The site on this Advenella plasmid mobilization protein poses a mixed chemical problem: its helices present a long run of leucines interspersed with polar and charged groups. A binder has to cover the greasy surface without stranding a charge or a hydrogen-bonding group away from water.

Target: MNEPLSELIRIRVTPRQYQNLNEAATLSGLKLSEYIRRLLITAESLQSELNQLREITDSLQRSQKAENAILETLFLLRCSVSSDQLSSAQKLLNDLGFKTF

Starting design: SNLIIKFFRRVLRIIKQIVILGGKDSEEIDEKLDEAAEMTKEYAEKGGTDEKLKEEIIELAKEIVEMLREKGHELLARALERAIEVFEAN

This is the structural model for those sequences.
């Protein structure tokens, strides 16, 4: 069920960060605050999901069902997290105090 | 196996999250990733034996690969291709 949006976070961002965030929010069809909330939720979830995928991959290796494709999938996903576009989003989240990937 | 199905489903969710964080999110890709994830969940709930559903999941995932490439998500497209190979083989 819903929790009320009762708390306020104040942050300072650079003009370029502000412009990039507004552009991304517009492309996503969201208000800026909605987009930032989506980023916060997604970043928290992504870390958990990557950990769970690694655990599944480890289990497959122990059962001798690990294929190169399984390991490549995990590697490619981790490389995708470090792309330049994610770096900008990750920097904002880090400035807000969330762990990055 | 059950672990392969869990693997594939996790990959779909992670791809969606990376697209969201990258700011190149589109409603079309998001909707198709959700659809593929739901179909994969259904496949698992049916015991991982519905070959028609498995083929439908694979076809949708291949469509998503092409959409990811069109949007410039080459590493994600390659990751999904590898995951499809794993899913098909098992």

This 90-residue minibinder meets the target mainly through helices 1 and 4. All structures and binding effects here are model predictions, so experiments might show something different.

The first step pairs I18R with R78F. The binder's Ile18 sits in helix 1 against target Leu46, Ser80, Val81 and Leu86, and its Arg78, in helix 4, touches target Leu76. Binding is expected to decrease relative to the starting design. Arg18 trades its packing for hydrogen bonds to target Ser83 and the Ser80 backbone, while Phe78 still touches Leu76. The lost packing may matter, but either change could be responsible.

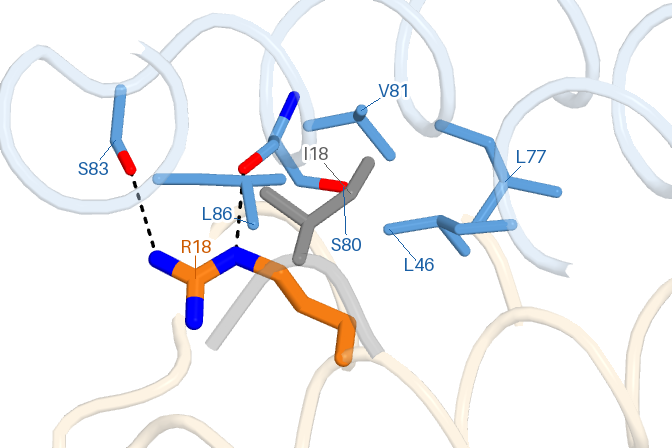
I18R near target Leu46, Ser80 and Ser83, with the old side chain gray, the new one orange and target residues blue. The close-ups each come from a single predicted structure, whose polar contacts are dashed; the discussion ignores those that don't recur across predictions.

A79L enlarges a helix 4 alanine that rests on target Leu76 and Leu77. Predicted affinity sinks far below that of the starting design. No reliable pose emerges, perhaps because leucine cannot fit where the helices approach closely.

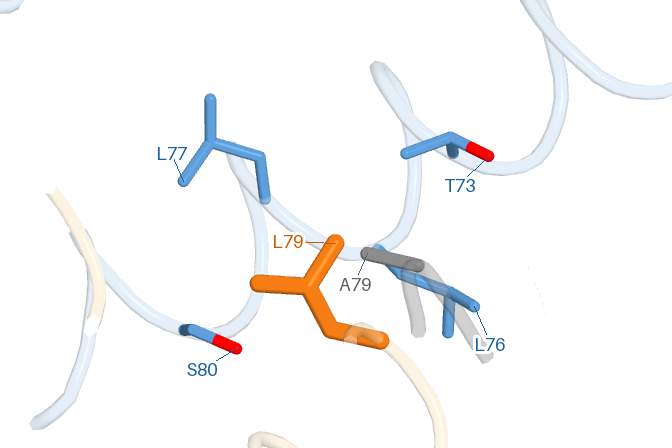
A79L with target Thr73, Leu76 and Leu77.

G22S changes a helix 1 glycine that only grazes target Gln85 and Leu86. Predicted binding improves, making this variant the current lead. Serine hardly touches them either, so contacts do not explain the gain; replacing flexible glycine may steady the helix.

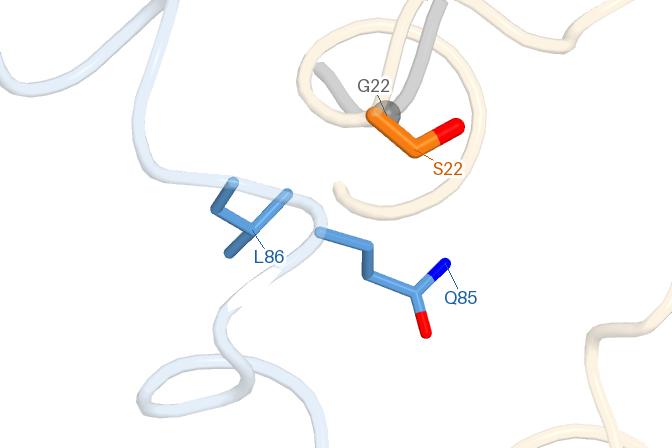
G22S beside target Gln85 and Leu86.

Next come I4E and L21R, at opposite ends of helix 1. Ile4 contacts target Leu60, and Leu21 contacts target Thr42 and Ala43. The computed affinity trails the current lead's by a wide margin, with no trustworthy pose. Both changes put charge against largely nonpolar surface, and either might be costly.

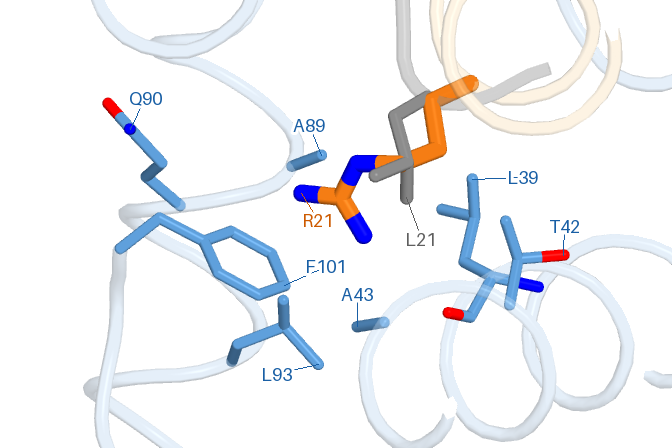
L21R laid onto the earlier pose, near target Leu39, Thr42 and Ala43.

Q17N arrives with H73F. In helix 1, Gln17 lies against target Thr42, Leu46 and Glu49 and hydrogen-bonds to Ser45; the binder's loop residue His73 hydrogen-bonds to target Gln85. This variant is predicted to bind better, and it becomes the current lead, with Ser22 retained. Asn17 keeps the Ser45 bond, Phe73 leans on Gln85, and binder Ile14 and Ile18 pick up target Leu46 and Leu86, respectively. Snugger packing may be the reason, though neither change can be credited alone.

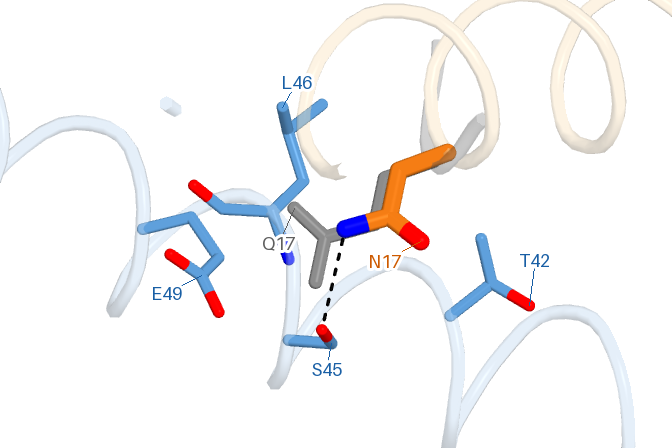
Q17N with target Thr42, Ser45, Leu46 and Glu49.

V11K replaces a helix 1 valine nestled among target Leu53, Thr73 and Leu77. The model suggests it renders the binder far less potent at binding, and finds no dependable pose. Burying lysine there would likely strip water from its charge without supplying a partner.

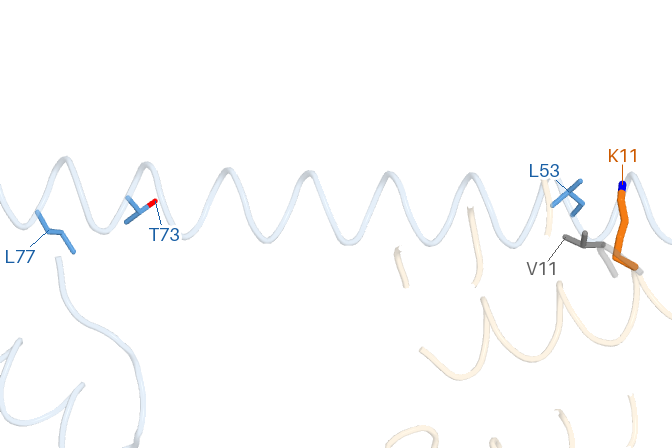
V11K among target Leu53, Thr73 and Leu77.

The next step combines N17L and R82K. Asn17 touches target Thr42 and Leu46 and bonds to Ser45, while Arg82 in helix 4 touches target Ala69 and forms a salt bridge with Glu72. Binding is expected to stay about level, so the current lead stands. Leu17 exchanges the hydrogen bond for broader packing, and Lys82 preserves the bridge. Both look tolerable, although opposing effects could cancel.

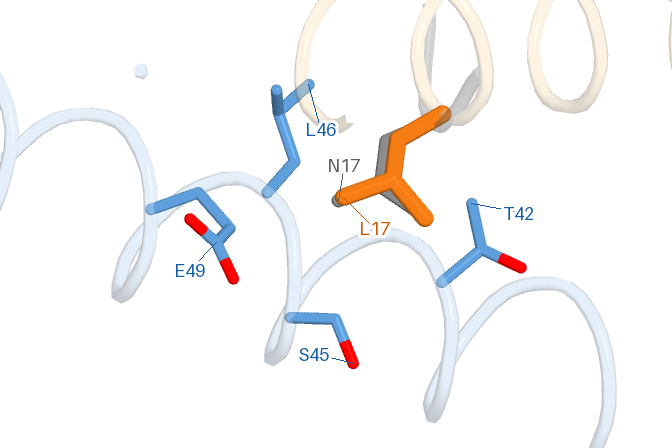
N17L with target Thr42, Ser45, Leu46 and Glu49.

L21F alters a leucine that, in the current lead, contacts target Leu39, Thr42, Ala43 and Phe101. Computed affinity falls far below the lead's. Phe21 keeps only Leu39 and Thr42, and other helix 1 contacts slip, suggesting that the rigid ring fits poorly despite being hydrophobic.

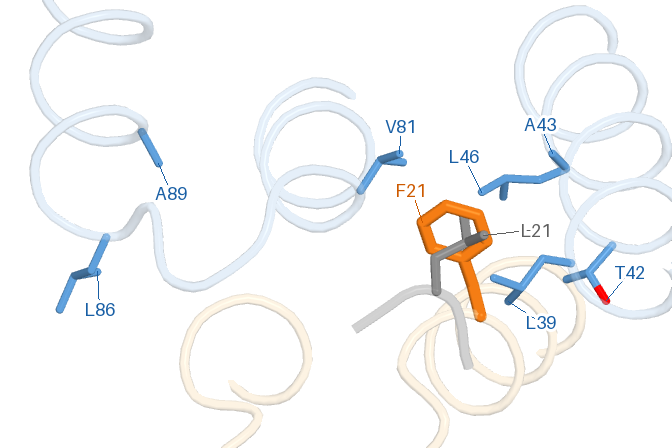
L21F near target Leu39, Thr42 and Ala43.

I14K changes the middle of helix 1, where Ile14 touches target Leu46, Glu49, Leu50, Leu53 and Leu77. Predicted binding deteriorates sharply, and no credible pose is found. Nearby Glu49 apparently cannot compensate for placing a charge among so many leucines.

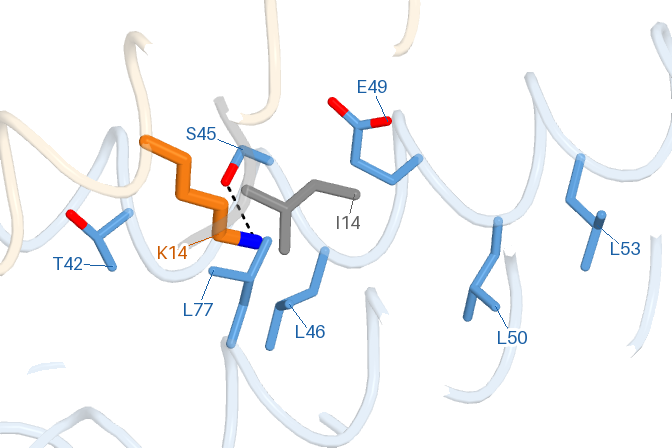
I14K with target Leu46, Glu49, Leu50, Leu53 and Leu77.

L21W comes with D25Q, changing both the leucine beside target Leu39 and Phe101 and a loop aspartate paired with target Arg38. The modelled affinity trails far behind the current lead's. Trp21 reaches target Leu86, Gln90 and Leu93 but loses Thr42 and Phe101; Gln25 swaps the salt bridge for a hydrogen bond to the target's Ser28 backbone. Excess bulk, lost charge pairing or both could be responsible.

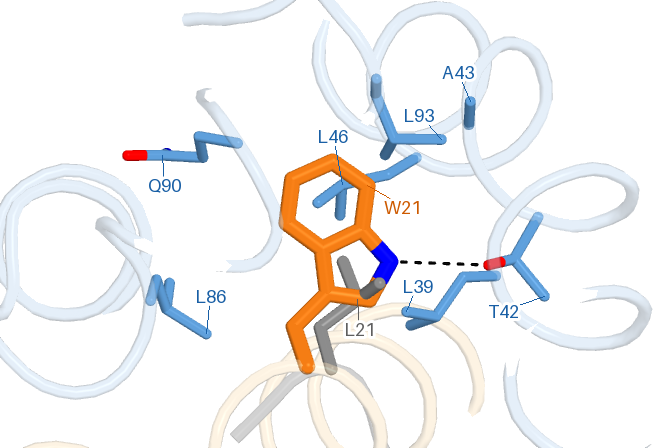
L21W with target Leu39, Leu86, Gln90 and Leu93.

F7L and L75R follow. Phe7 in helix 1 covers target Leu53, Ile56, Ile70 and Thr73, and Leu75 in helix 4 touches target Cys79 and Ser80. The variant is predicted to bind about as well as the current lead and is not carried forward. Leu7 loses only Thr73, and Arg75 still touches Cys79, so enough packing seems to survive.

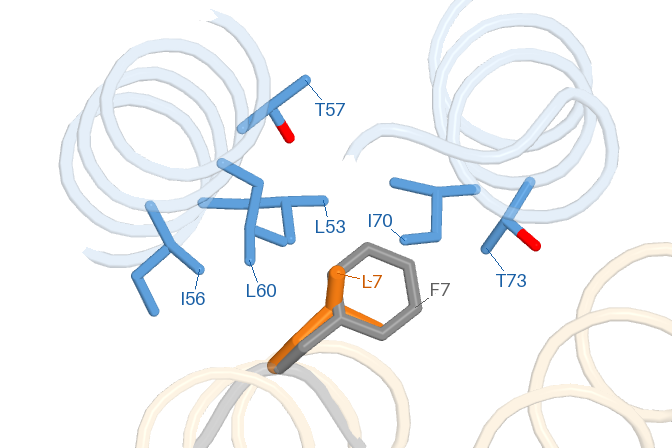
F7L near target Leu53, Ile56, Ile70 and Thr73.

I18E puts an acid where isoleucine meets target Leu46, Val81 and Leu86. It is predicted to make the binder less potent at binding. Glu18 hydrogen-bonds to target Ser80 and the Val81 backbone but loses Leu86. Those bonds probably do not repay the cost of partly burying a charge.

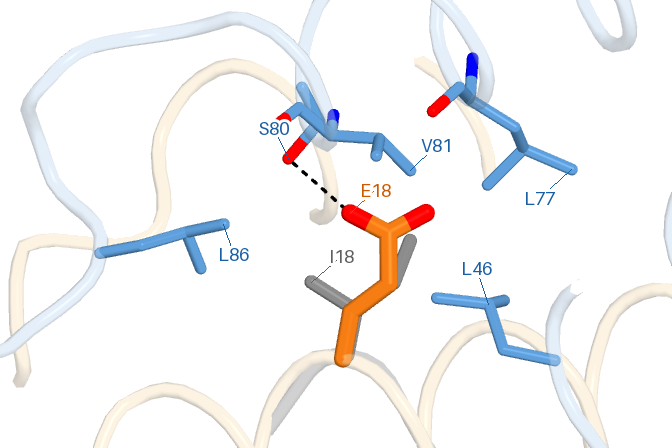
I18E with target Leu46, Ser80, Val81 and Leu86.

R78F now appears alone, replacing the arginine against target Leu76. Binding is expected to decrease. Phe78 keeps that contact, while the distant bridge from binder Asp25 to target Arg38 disappears. Local contacts offer no explanation, but the result means the first step's decline cannot simply be blamed on Arg18.

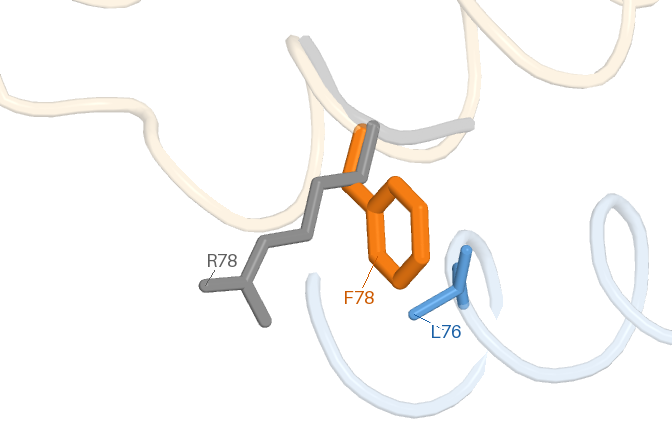
R78F beside target Leu76.

S22W replaces the serine that just brushes target Gln85 and Leu86. Predicted affinity drops far below the current lead's. Trp22 settles on Leu86, while binder Ile18 loses that residue and Ile14 loses target Leu46. The large ring seems to push helix 1 out of position.

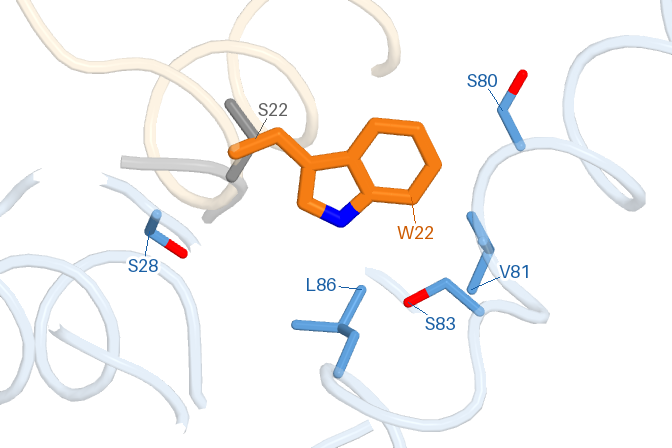
S22W near target Ser80, Val81 and Leu86, with the old binder laid onto the new pose.

A79L returns, now in the current lead, where the alanine still meets target Leu76 and Leu77. Computed binding again deteriorates greatly. This time there is a pose: Leu79 adds target Thr73, but binder Val11 loses both Thr73 and Leu53. The extra bulk probably crowds the neighboring helix's packing.

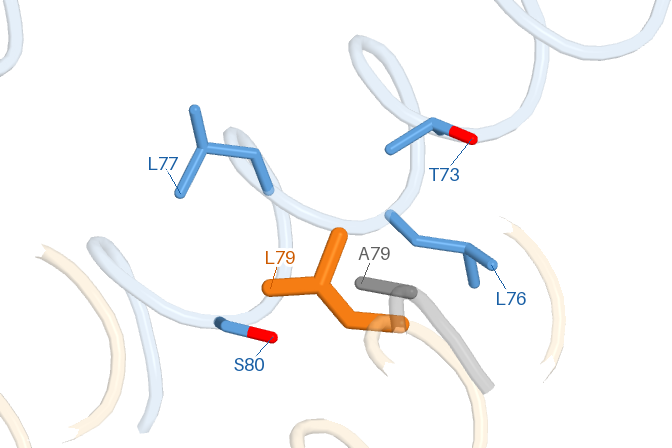
A79L with target Thr73, Leu76 and Leu77.

R82I removes the arginine that touches target Ala69 and pairs with Glu72. The predicted affinity falls well short of the current lead's. Ile82 touches both residues but cannot form the salt bridge. Since the lysine variant kept the bridge and held level, positive charge appears to matter here.

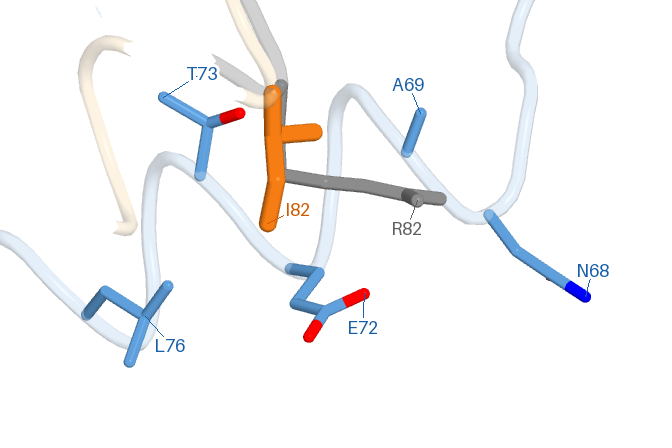
R82I near target Ala69 and Glu72.

I18Y brings a ring to the isoleucine position against target Leu46, Val81 and Leu86. Relative to the current lead, it is predicted to bind worse. Tyr18 retains those contacts, adds target Ser80 and Leu77, and hydrogen-bonds to the Leu77 backbone. However, binder Leu3 and Asp25 lose target Ile56 and Arg38, respectively, so accommodating the ring may shift the binder.

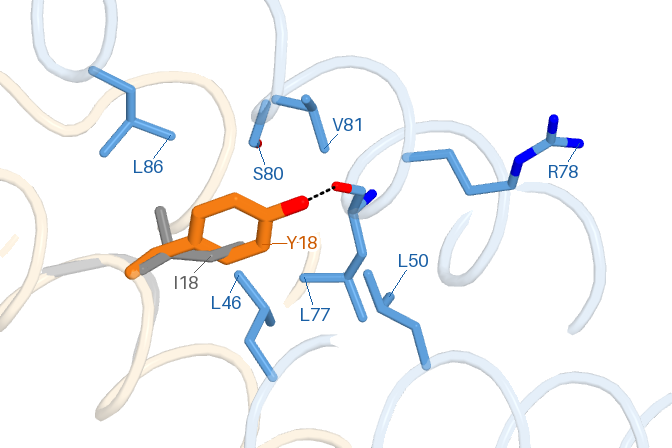
I18Y with target Leu46, Leu77, Val81 and Leu86.

F7N is paired with L76V. Phe7 covers the target patch around Leu53 and Ile70, and the binder's Leu76, in helix 4, rests on target Ser80. The pair is modelled as far less potent at binding, with no convincing pose. Polar asparagine would cover that patch poorly where leucine seemed adequate, but valine's effect cannot be separated out.

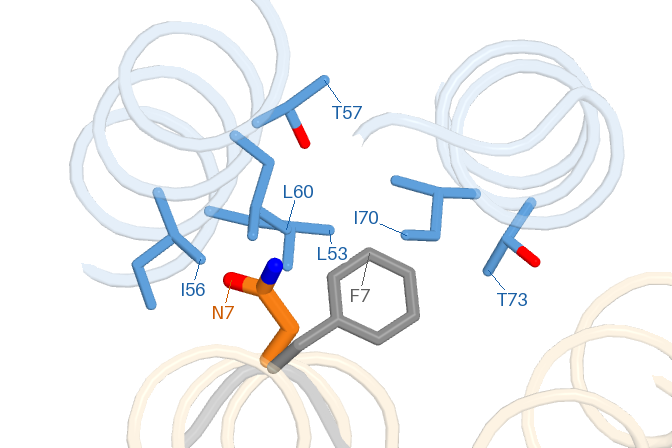
F7N laid onto the earlier pose, near target Leu53, Ile56 and Ile70.

R10K and I14F both alter helix 1. Arg10 forms a salt bridge with target Glu49 and a hydrogen bond to Gln52, while Ile14 fills the leucine cluster around target Leu50. Binding is expected to decrease steeply. Lys10 keeps both polar links and Phe14 adds target Val81, yet binder Val11, Asn17 and Leu21 each lose a contact. Crowding by the ring is plausible, though neither change is tested alone.

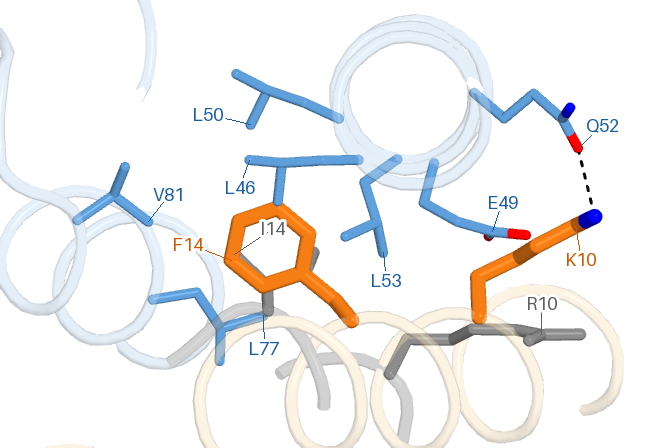
I14F and R10K with target Leu46, Glu49, Gln52 and Leu53.

The best design overall carries G22S, Q17N and H73F. It is predicted to bind far better than the starting design, with a confidently modelled interface.

Final design: SNLIIKFFRRVLRIIKNIVILSGKDSEEIDEKLDEAAEMTKEYAEKGGTDEKLKEEIIELAKEIVEMLREKGFELLARALERAIEVFEAN

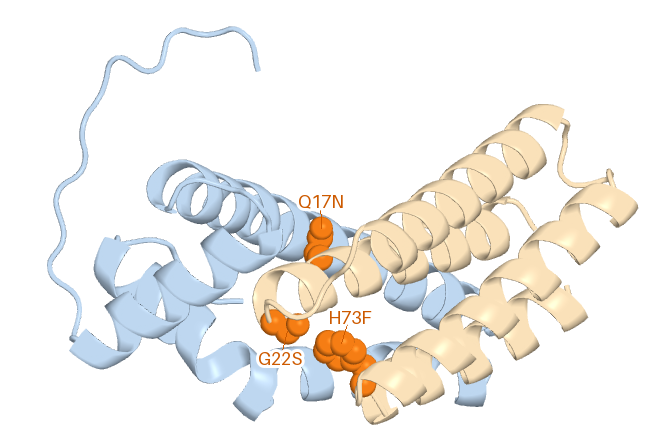
The whole final complex, with the target pale blue, the binder pale orange and the changed side chains as orange spheres.

For this target, the predictions favor a well-fitted aliphatic stripe on binder helix 1. Val11, Ile14, Ile18 and Leu21 carry it, covering the target from Leu53 and Leu77 through Leu46 to Leu39. Binder position 7 appears to need a hydrophobe, either phenylalanine or leucine. Positions 22 and 79 favor small side chains, serine and alanine respectively.

Around that core, the predictions favor a positive charge at binder position 82 facing target Glu72, and arginine over phenylalanine at 78. The best design also pairs its Arg10 and Arg13 with target Glu49, and its Asp25 and Asp30 with target Arg38, though none of these is tested alone. Asn17 and Phe73 are favored as a pair, with position 17 looking fairly permissive.

Avoid charges within the stripe, aromatic replacements at 18 and 21 and possibly 14, and bulk at 22 or 79. In these models, a side chain that gains contacts for itself often costs its neighbors theirs.